User: The target is ribosomal silencing factor RsfS from Mariprofundus erugo: MAKDQEILEELTTAVVEALEDKKATDLLVIDVRGRCDFTDRFVLASGRSDRQLKALAQSVSEVAHRYTLPAKIEGLDAAEWLLIDLGDLVVHLFLPEVRESFQLERLWAAPAGAKSAL

The starting nanobody, numbered sequentially along its chain, is: EVQLVESGGGLVQAGGSLRLSCAASGRPDSINVVGWFRQAPGKERTFVARILWSDGDTYYADSVKGRFTISRDNAKNTVYLQMNSLKPEDTAIYYCAAAVLRRGRRPNLYWGQGTQVTVSS

Computed backbone of the complex, before any changes:
């Protein structure tokens, strides 16, 4: 438990840093323990273009490989909303207009970021 | 596939109350969260409130906190929005939305068609 949670924190930090390094915006971390039956945490971020989304996803995949995790990416064909499933952490990458239409962070009682966007 | 139908809208005087309903059908047991949004004429759609299916946790926009209450009836697969102390600025089309989370896939999001709430001064 404590070791698994420490690893999740390290993974989350590494993912957030990789996203920031590639200039992702509107980063948000959402705790979904007890609220989602297949993962503990979401990380949401936005990119300006499909090319940037793909670069962001690649950076997340490189982090996943350092932790010996699979990094299957969903959504590459349209490249406007990508999902990377790391098991206990799921990363969502959006074009801004797609993120506004979906409103995922608001539905999960978004942290301060979603409130400030209102 | 999940389908959502809102009802309970109408015309009410300021200070009054209304209760909106959002009835879910299709595959309602797969829903993870239901929320209410509203859209005033010429404005963007904005968040009002949401309730999590897992533990019933609720969350409200600041503009409605203390006046609106979201709740659910599991047996009827229905979510309610009790709106008290209504103000003219609450006038809008109210939409419910449901999200279904899926492992390894982007969540599905479903919207109802909306119900009009008009608050007269």

Every structure and binding outcome here is computed rather than measured. What does L109F in CDR3 do?

Reply: L109F is predicted to bind more tightly and is carried forward. The leucine rests against target Phe102, while phenylalanine also reaches Trp81, Leu104 and Leu107. The larger ring probably fills this hydrophobic patch more completely.

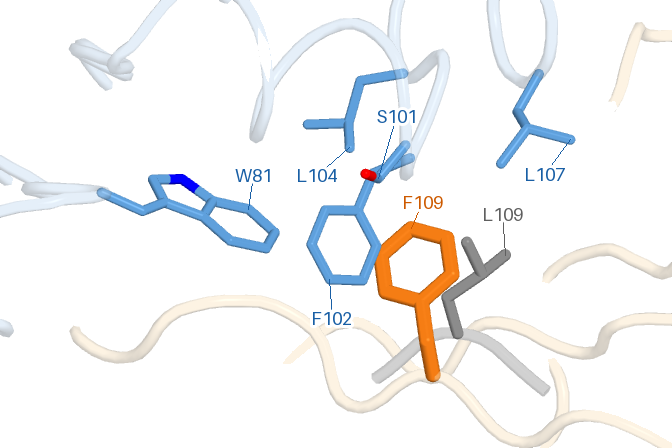
L109F is shown by target Trp81, Phe102 and Leu107, with the old side chain gray, the new one orange and target residues blue. Throughout, dashed lines are the polar contacts of just the one model drawn; only those that persist from model to model count as bonds in the text.

User: What about S54A in CDR2?

Reply: This mutant is less likely to bind, by the model, so serine stays. Binder Ser54 hydrogen-bonds to the backbone of target Gly34. Alanine has no hydroxyl and only grazes that loop, which may explain the loss.

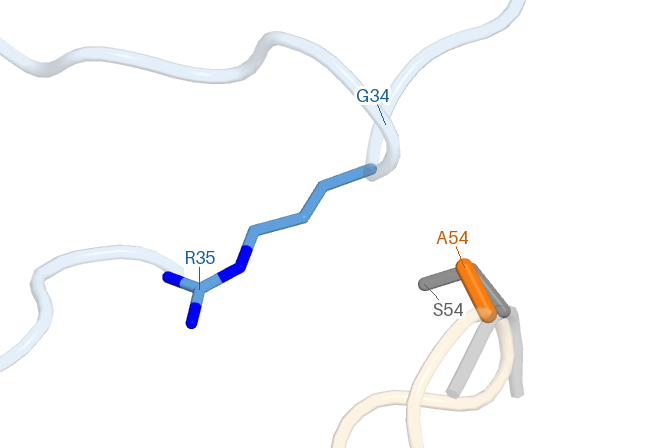
S54A is shown beside target Gly34 and Arg35.

User: And R106L in the binder's CDR3?

Reply: Predicted binding is weaker, and the mutation is set aside. Leucine still lies against target Glu74, Trp81 and Leu83, but arginine's salt bridge to Glu74 disappears, along with hydrogen bonds to Glu74 and Trp81. In this setting, packing alone seems not to compensate.

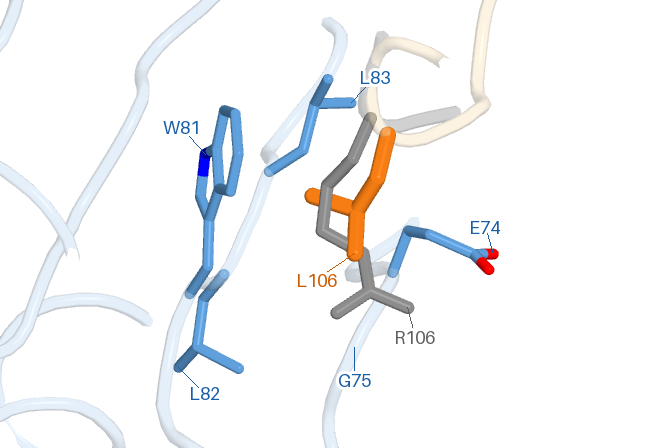
R106L appears with target Glu74, Trp81 and Leu83.

User: How does N32D in CDR1 fare?

Reply: By the model, it is more likely to bind, and it joins L109F in the best design so far. Asparagine brushes target Arg35 and Trp108, and aspartate brushes only Trp108, so the contacts do not explain the gain.

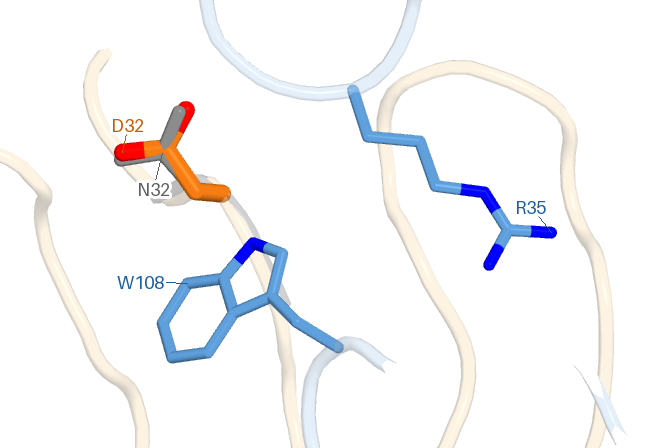
N32D is drawn near target Arg35 and Trp108.

User: What happens with L52Q in CDR2 plus A99L in CDR3?

Reply: The pair is predicted to bind far more weakly. Binder Gln52 keeps the contact with target Arg35 and adds a hydrogen bond to the Leu107 backbone. Binder Leu99 meets target Trp108 as alanine does, but binder Val33 loses that ring. Crowding is possible, though this mutant cannot separate the two mutations.

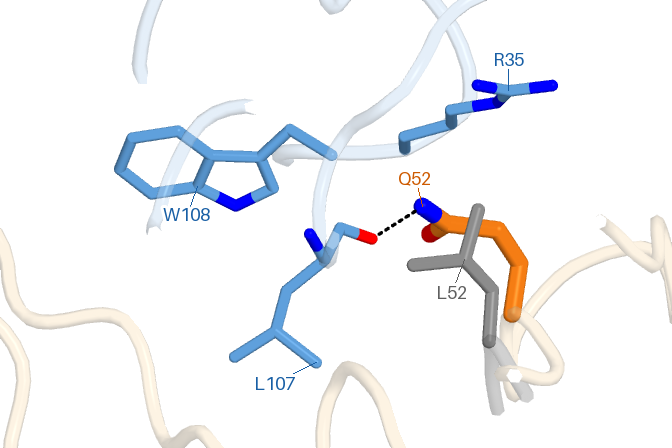
L52Q is shown with target Arg35, Leu107 and Trp108.

User: And L101K in CDR3?

Reply: The model makes it far less likely to bind. Binder Leu101 nestles among target Cys36, Phe38, Phe42 and Trp108. Lysine gains a hydrogen bond to the target's Arg35 backbone but loses Phe42, and its charge probably suits this oily pocket poorly.

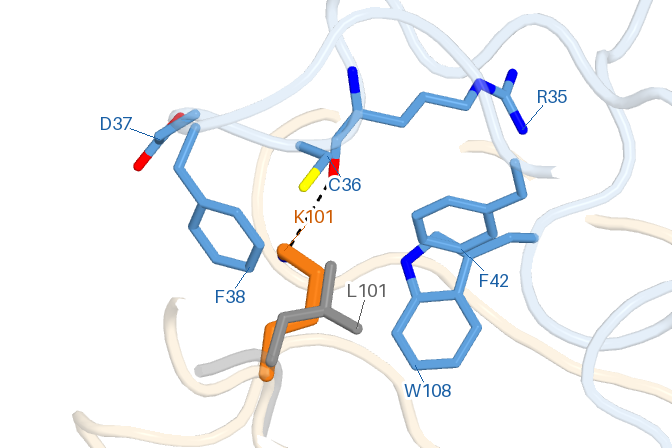
L101K appears among target Cys36, Phe38, Phe42 and Trp108.

User: What does L52Q do alone?

Reply: Predicted binding is about unchanged, so leucine stays. Glutamine again touches target Arg35 and bonds to the Leu107 backbone, while binder Phe109 loses target Leu104. This points to A99L, alone or in combination, as the trouble in the earlier pair.

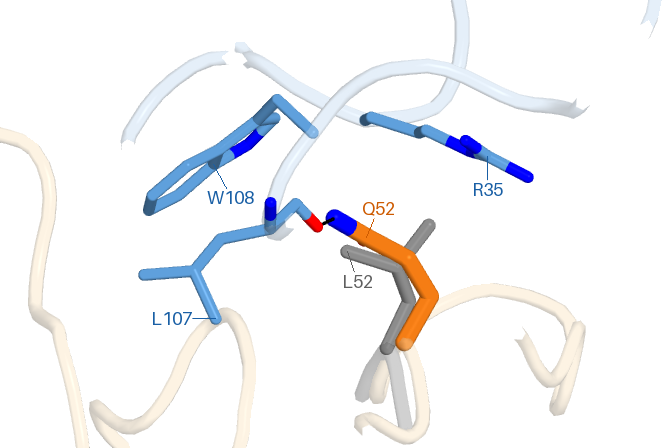
L52Q is drawn beside target Arg35, Leu107 and Trp108.

User: How about A99L with R106L?

Reply: Much weaker binding is predicted. Binder Leu99 reaches target Leu104 as well as Trp108, but binder Phe109 loses Leu104, and Leu106 gives up arginine's links to target Glu74. The drop exceeds that of R106L earlier, again suggesting little room at binder position 99.

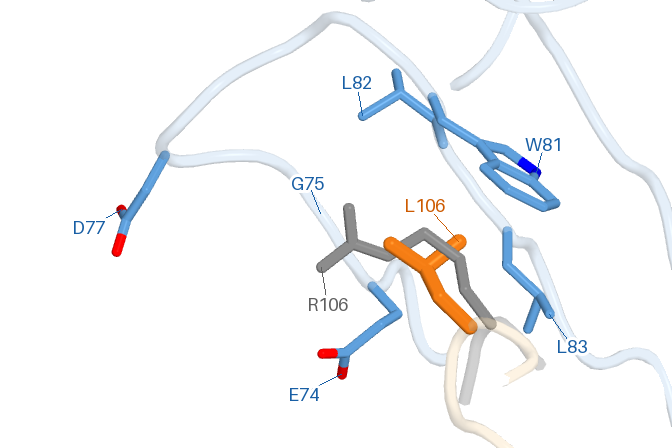
R106L is shown near target Glu74, Trp81 and Leu83.

User: What about L52E and D55E, both in CDR2?

Reply: This mutant is far less likely to bind, by the model. Binder Glu52 gains a salt bridge to target Arg35, but binder positions 55 and 57 both lose theirs. The placement of acids around that arginine appears to matter more than total charge.

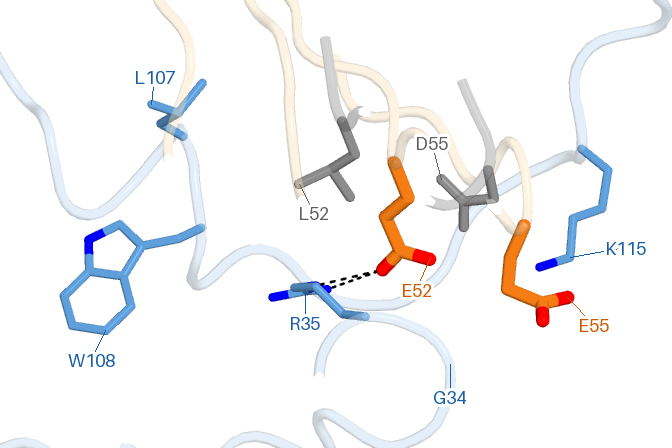
L52E and D55E appear with target Gly34 and Arg35.

User: And L52S?

Reply: It is predicted to bind far more weakly. Leucine lies against target Arg35, which the short serine scarcely reaches. Since glutamine is tolerated, lost reach is a likelier cause than polarity.

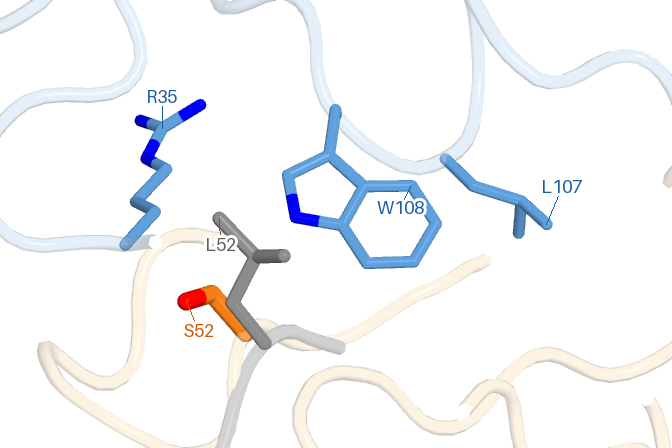
L52S is shown by target Arg35, Leu107 and Trp108.

User: What comes of D55P in CDR2 with A99F in CDR3?

Reply: Binding is much less likely, by the model. Proline removes the aspartate's salt bridge to target Arg35. Binder Phe99 touches target Leu107 as well as Trp108, while binder Phe109 loses Leu107. Either mutation could be responsible.

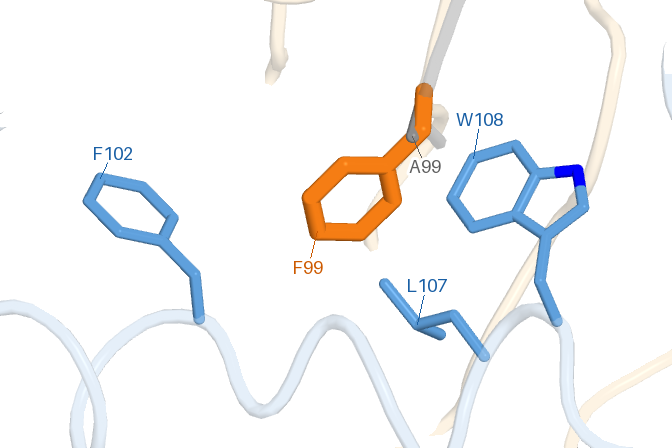
A99F is drawn with target Phe102, Leu107 and Trp108.

User: And R50L in CDR2 with L101T in CDR3?

Reply: The prediction is far weaker binding, with no reliable placement of the nanobody. The mutations remove binder Arg50, which hydrogen-bonds to the backbone of target Arg106, Leu107 and Ala109, and Leu101, which fills the hydrophobic pocket. Both losses may matter, but the new contacts are unknown.

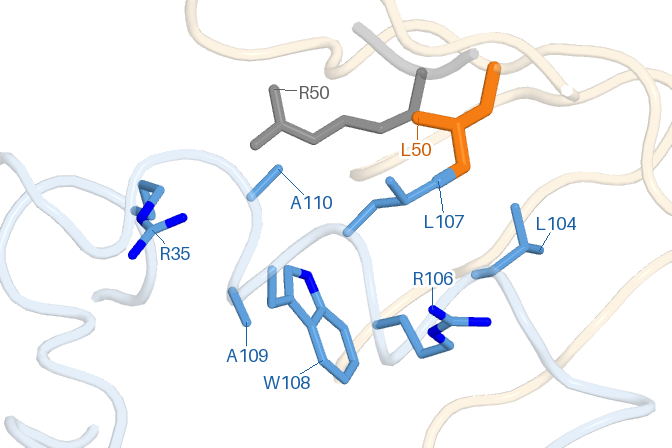
R50L appears beside target Arg106, Leu107 and Ala109.

User: What does R103K in CDR3 change?

Reply: The mutant is about as likely to bind, by the model, and is not kept. Lysine still leans on target Phe38 but trades a hydrogen bond to its backbone for a salt bridge with target Asp85, apparently an even exchange.

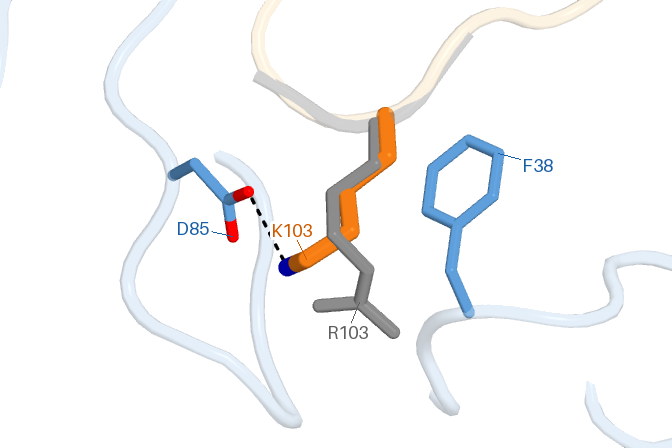
R103K is shown with target Phe38 and Asp85.

User: How about D55Y in CDR2 with G104S in CDR3?

Reply: Together they are predicted to bind more weakly. Binder Tyr55 hydrogen-bonds to target Asp37, and binder Ser104 bonds to target Asp85, as glycine's backbone does. However, binder positions 55 and 57 lose their salt bridges to target Arg35, a plausible cost.

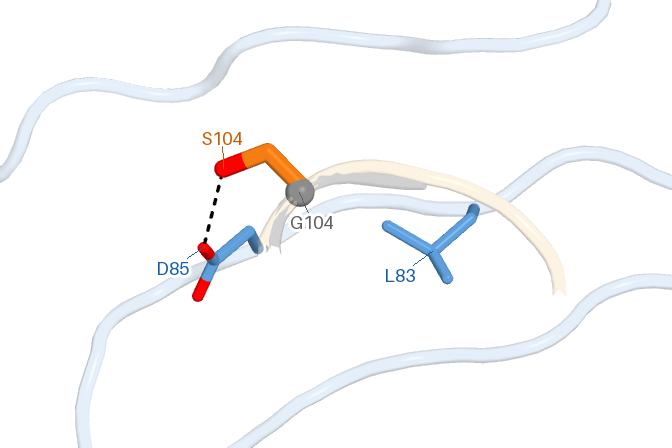
G104S is drawn near target Leu83 and Asp85.

User: What if L52Q and R106L are combined?

Reply: This mutant is predicted to bind more tightly, and both mutations enter the best design so far. Binder Gln52 touches target Arg35 and now Trp108, and bonds to the Leu107 backbone. Binder Leu106 leaves target Glu74 and settles on hydrophobic Trp81 and Leu83. Neither mutation helps singly, although the lone R106L mutant lacks N32D. The gain seems to depend on context, which the contacts do not fully explain.

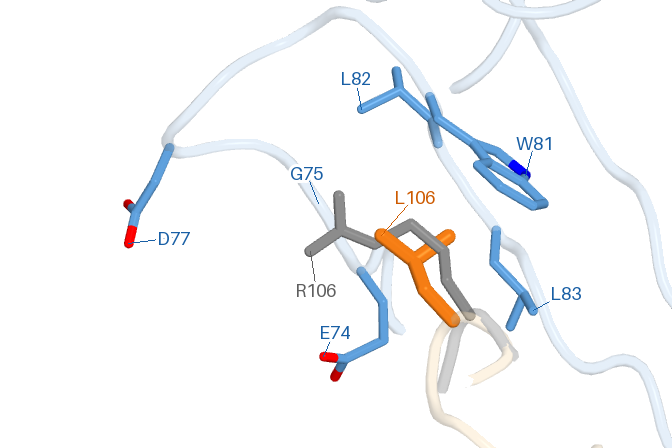
R106L appears alongside target Glu74, Trp81 and Leu83.

User: And Y59W in CDR2?

Reply: By the model, Y59W is less likely to bind. Tryptophan keeps tyrosine's contact with target Arg106 and adds Ala109, Ala110 and Pro111, so the contacts offer no clear reason for the decline.

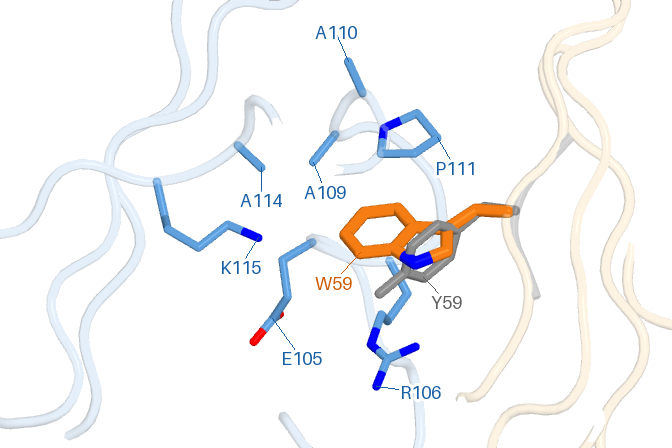
Y59W is shown by target Arg106, Ala109, Ala110 and Pro111.

User: What does R50P do?

Reply: It is predicted to bind much more weakly. Proline still touches target Leu107 but cannot donate arginine's hydrogen bonds to the target backbone. It may also distort the binder's own strand.

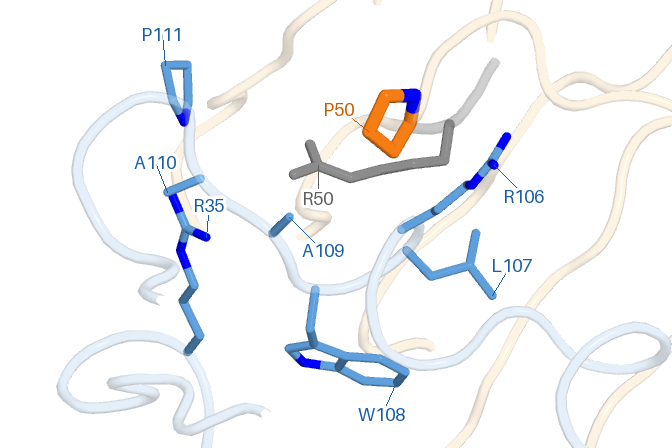
R50P is drawn with target Arg106, Leu107 and Ala109.

User: How do Q52W and L101I fare together?

Reply: The model rates this mutant far less likely to bind. Tryptophan forfeits glutamine's hydrogen bond to target Leu107, isoleucine misses target Cys36, and binder Asp32 and Val33 lose target Trp108. Poor shape fit at either site could be the cause.

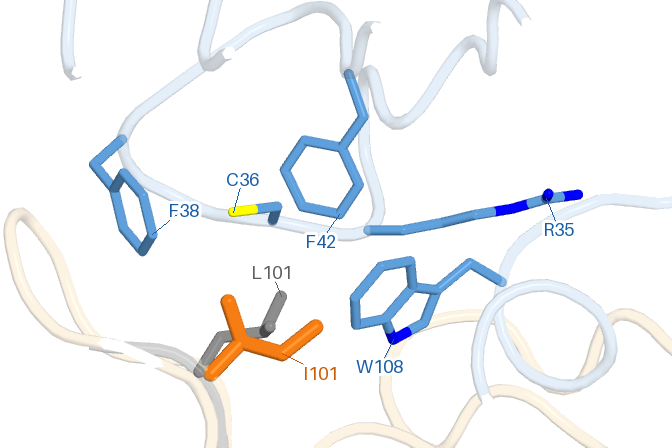
L101I appears among target Cys36, Phe38, Phe42 and Trp108.

User: What about P28T in CDR1 with S54A?

Reply: Tighter binding is predicted, and both are kept. Neither proline nor threonine at binder position 28 makes a lasting target contact, and Ala54 again loses the hydrogen bond to target Gly34. The contacts leave the gain unexplained, and no mutant tests P28T alone.

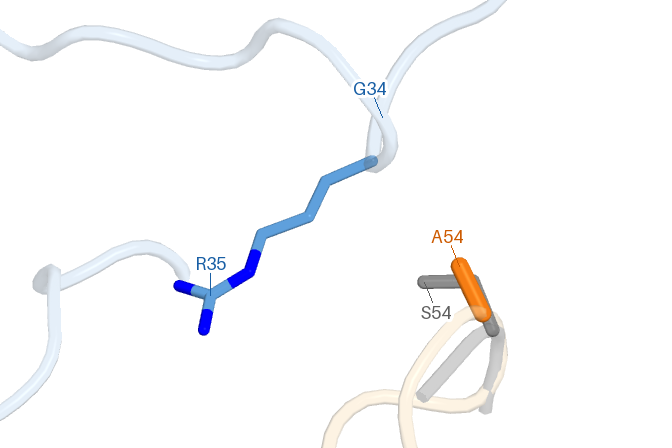
S54A is shown next to target Gly34 and Arg35.

User: Which design is best overall?

Reply: The one carrying P28T, N32D, L52Q, S54A, R106L and L109F. It is predicted to bind far more tightly than the starting nanobody, with a confidently modeled interface: EVQLVESGGGLVQAGGSLRLSCAASGRTDSIDVVGWFRQAPGKERTFVARIQWADGDTYYADSVKGRFTISRDNAKNTVYLQMNSLKPEDTAIYYCAAAVLRRGRLPNFYWGQGTQVTVSS

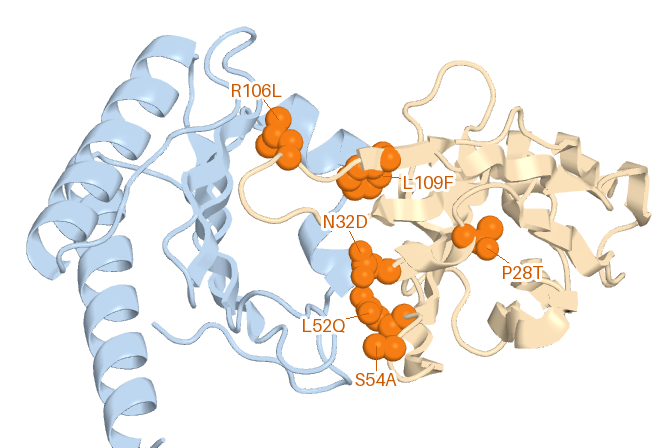
The final complex shows the target in pale blue and the binder in pale orange, with side chains that differ from the start as orange spheres.

User: What does this target want from a binder?

Reply: The predictions favor well-fitted hydrophobic side chains in CDR3: Leu101 in the pocket of target Cys36, Phe38, Phe42 and Trp108, and an aromatic ring at binder position 109 against target Trp81, Phe102 and Leu107. Binder position 99 seems best left small.

In CDR2, they favor Arg50 bonding to the target backbone, Asp55 and Asp57 pairing with target Arg35, and leucine or glutamine at binder position 52 reaching that same arginine. Binder Leu106 is favored only alongside Gln52, and Ala54 only in the later design with Thr28.

They disfavor lysine at binder position 101, proline at 50, serine at 52 and tryptophan at 59. Mutants that enlarge position 99 or break the aspartates' salt bridges also fare poorly, though that evidence comes only from paired mutations.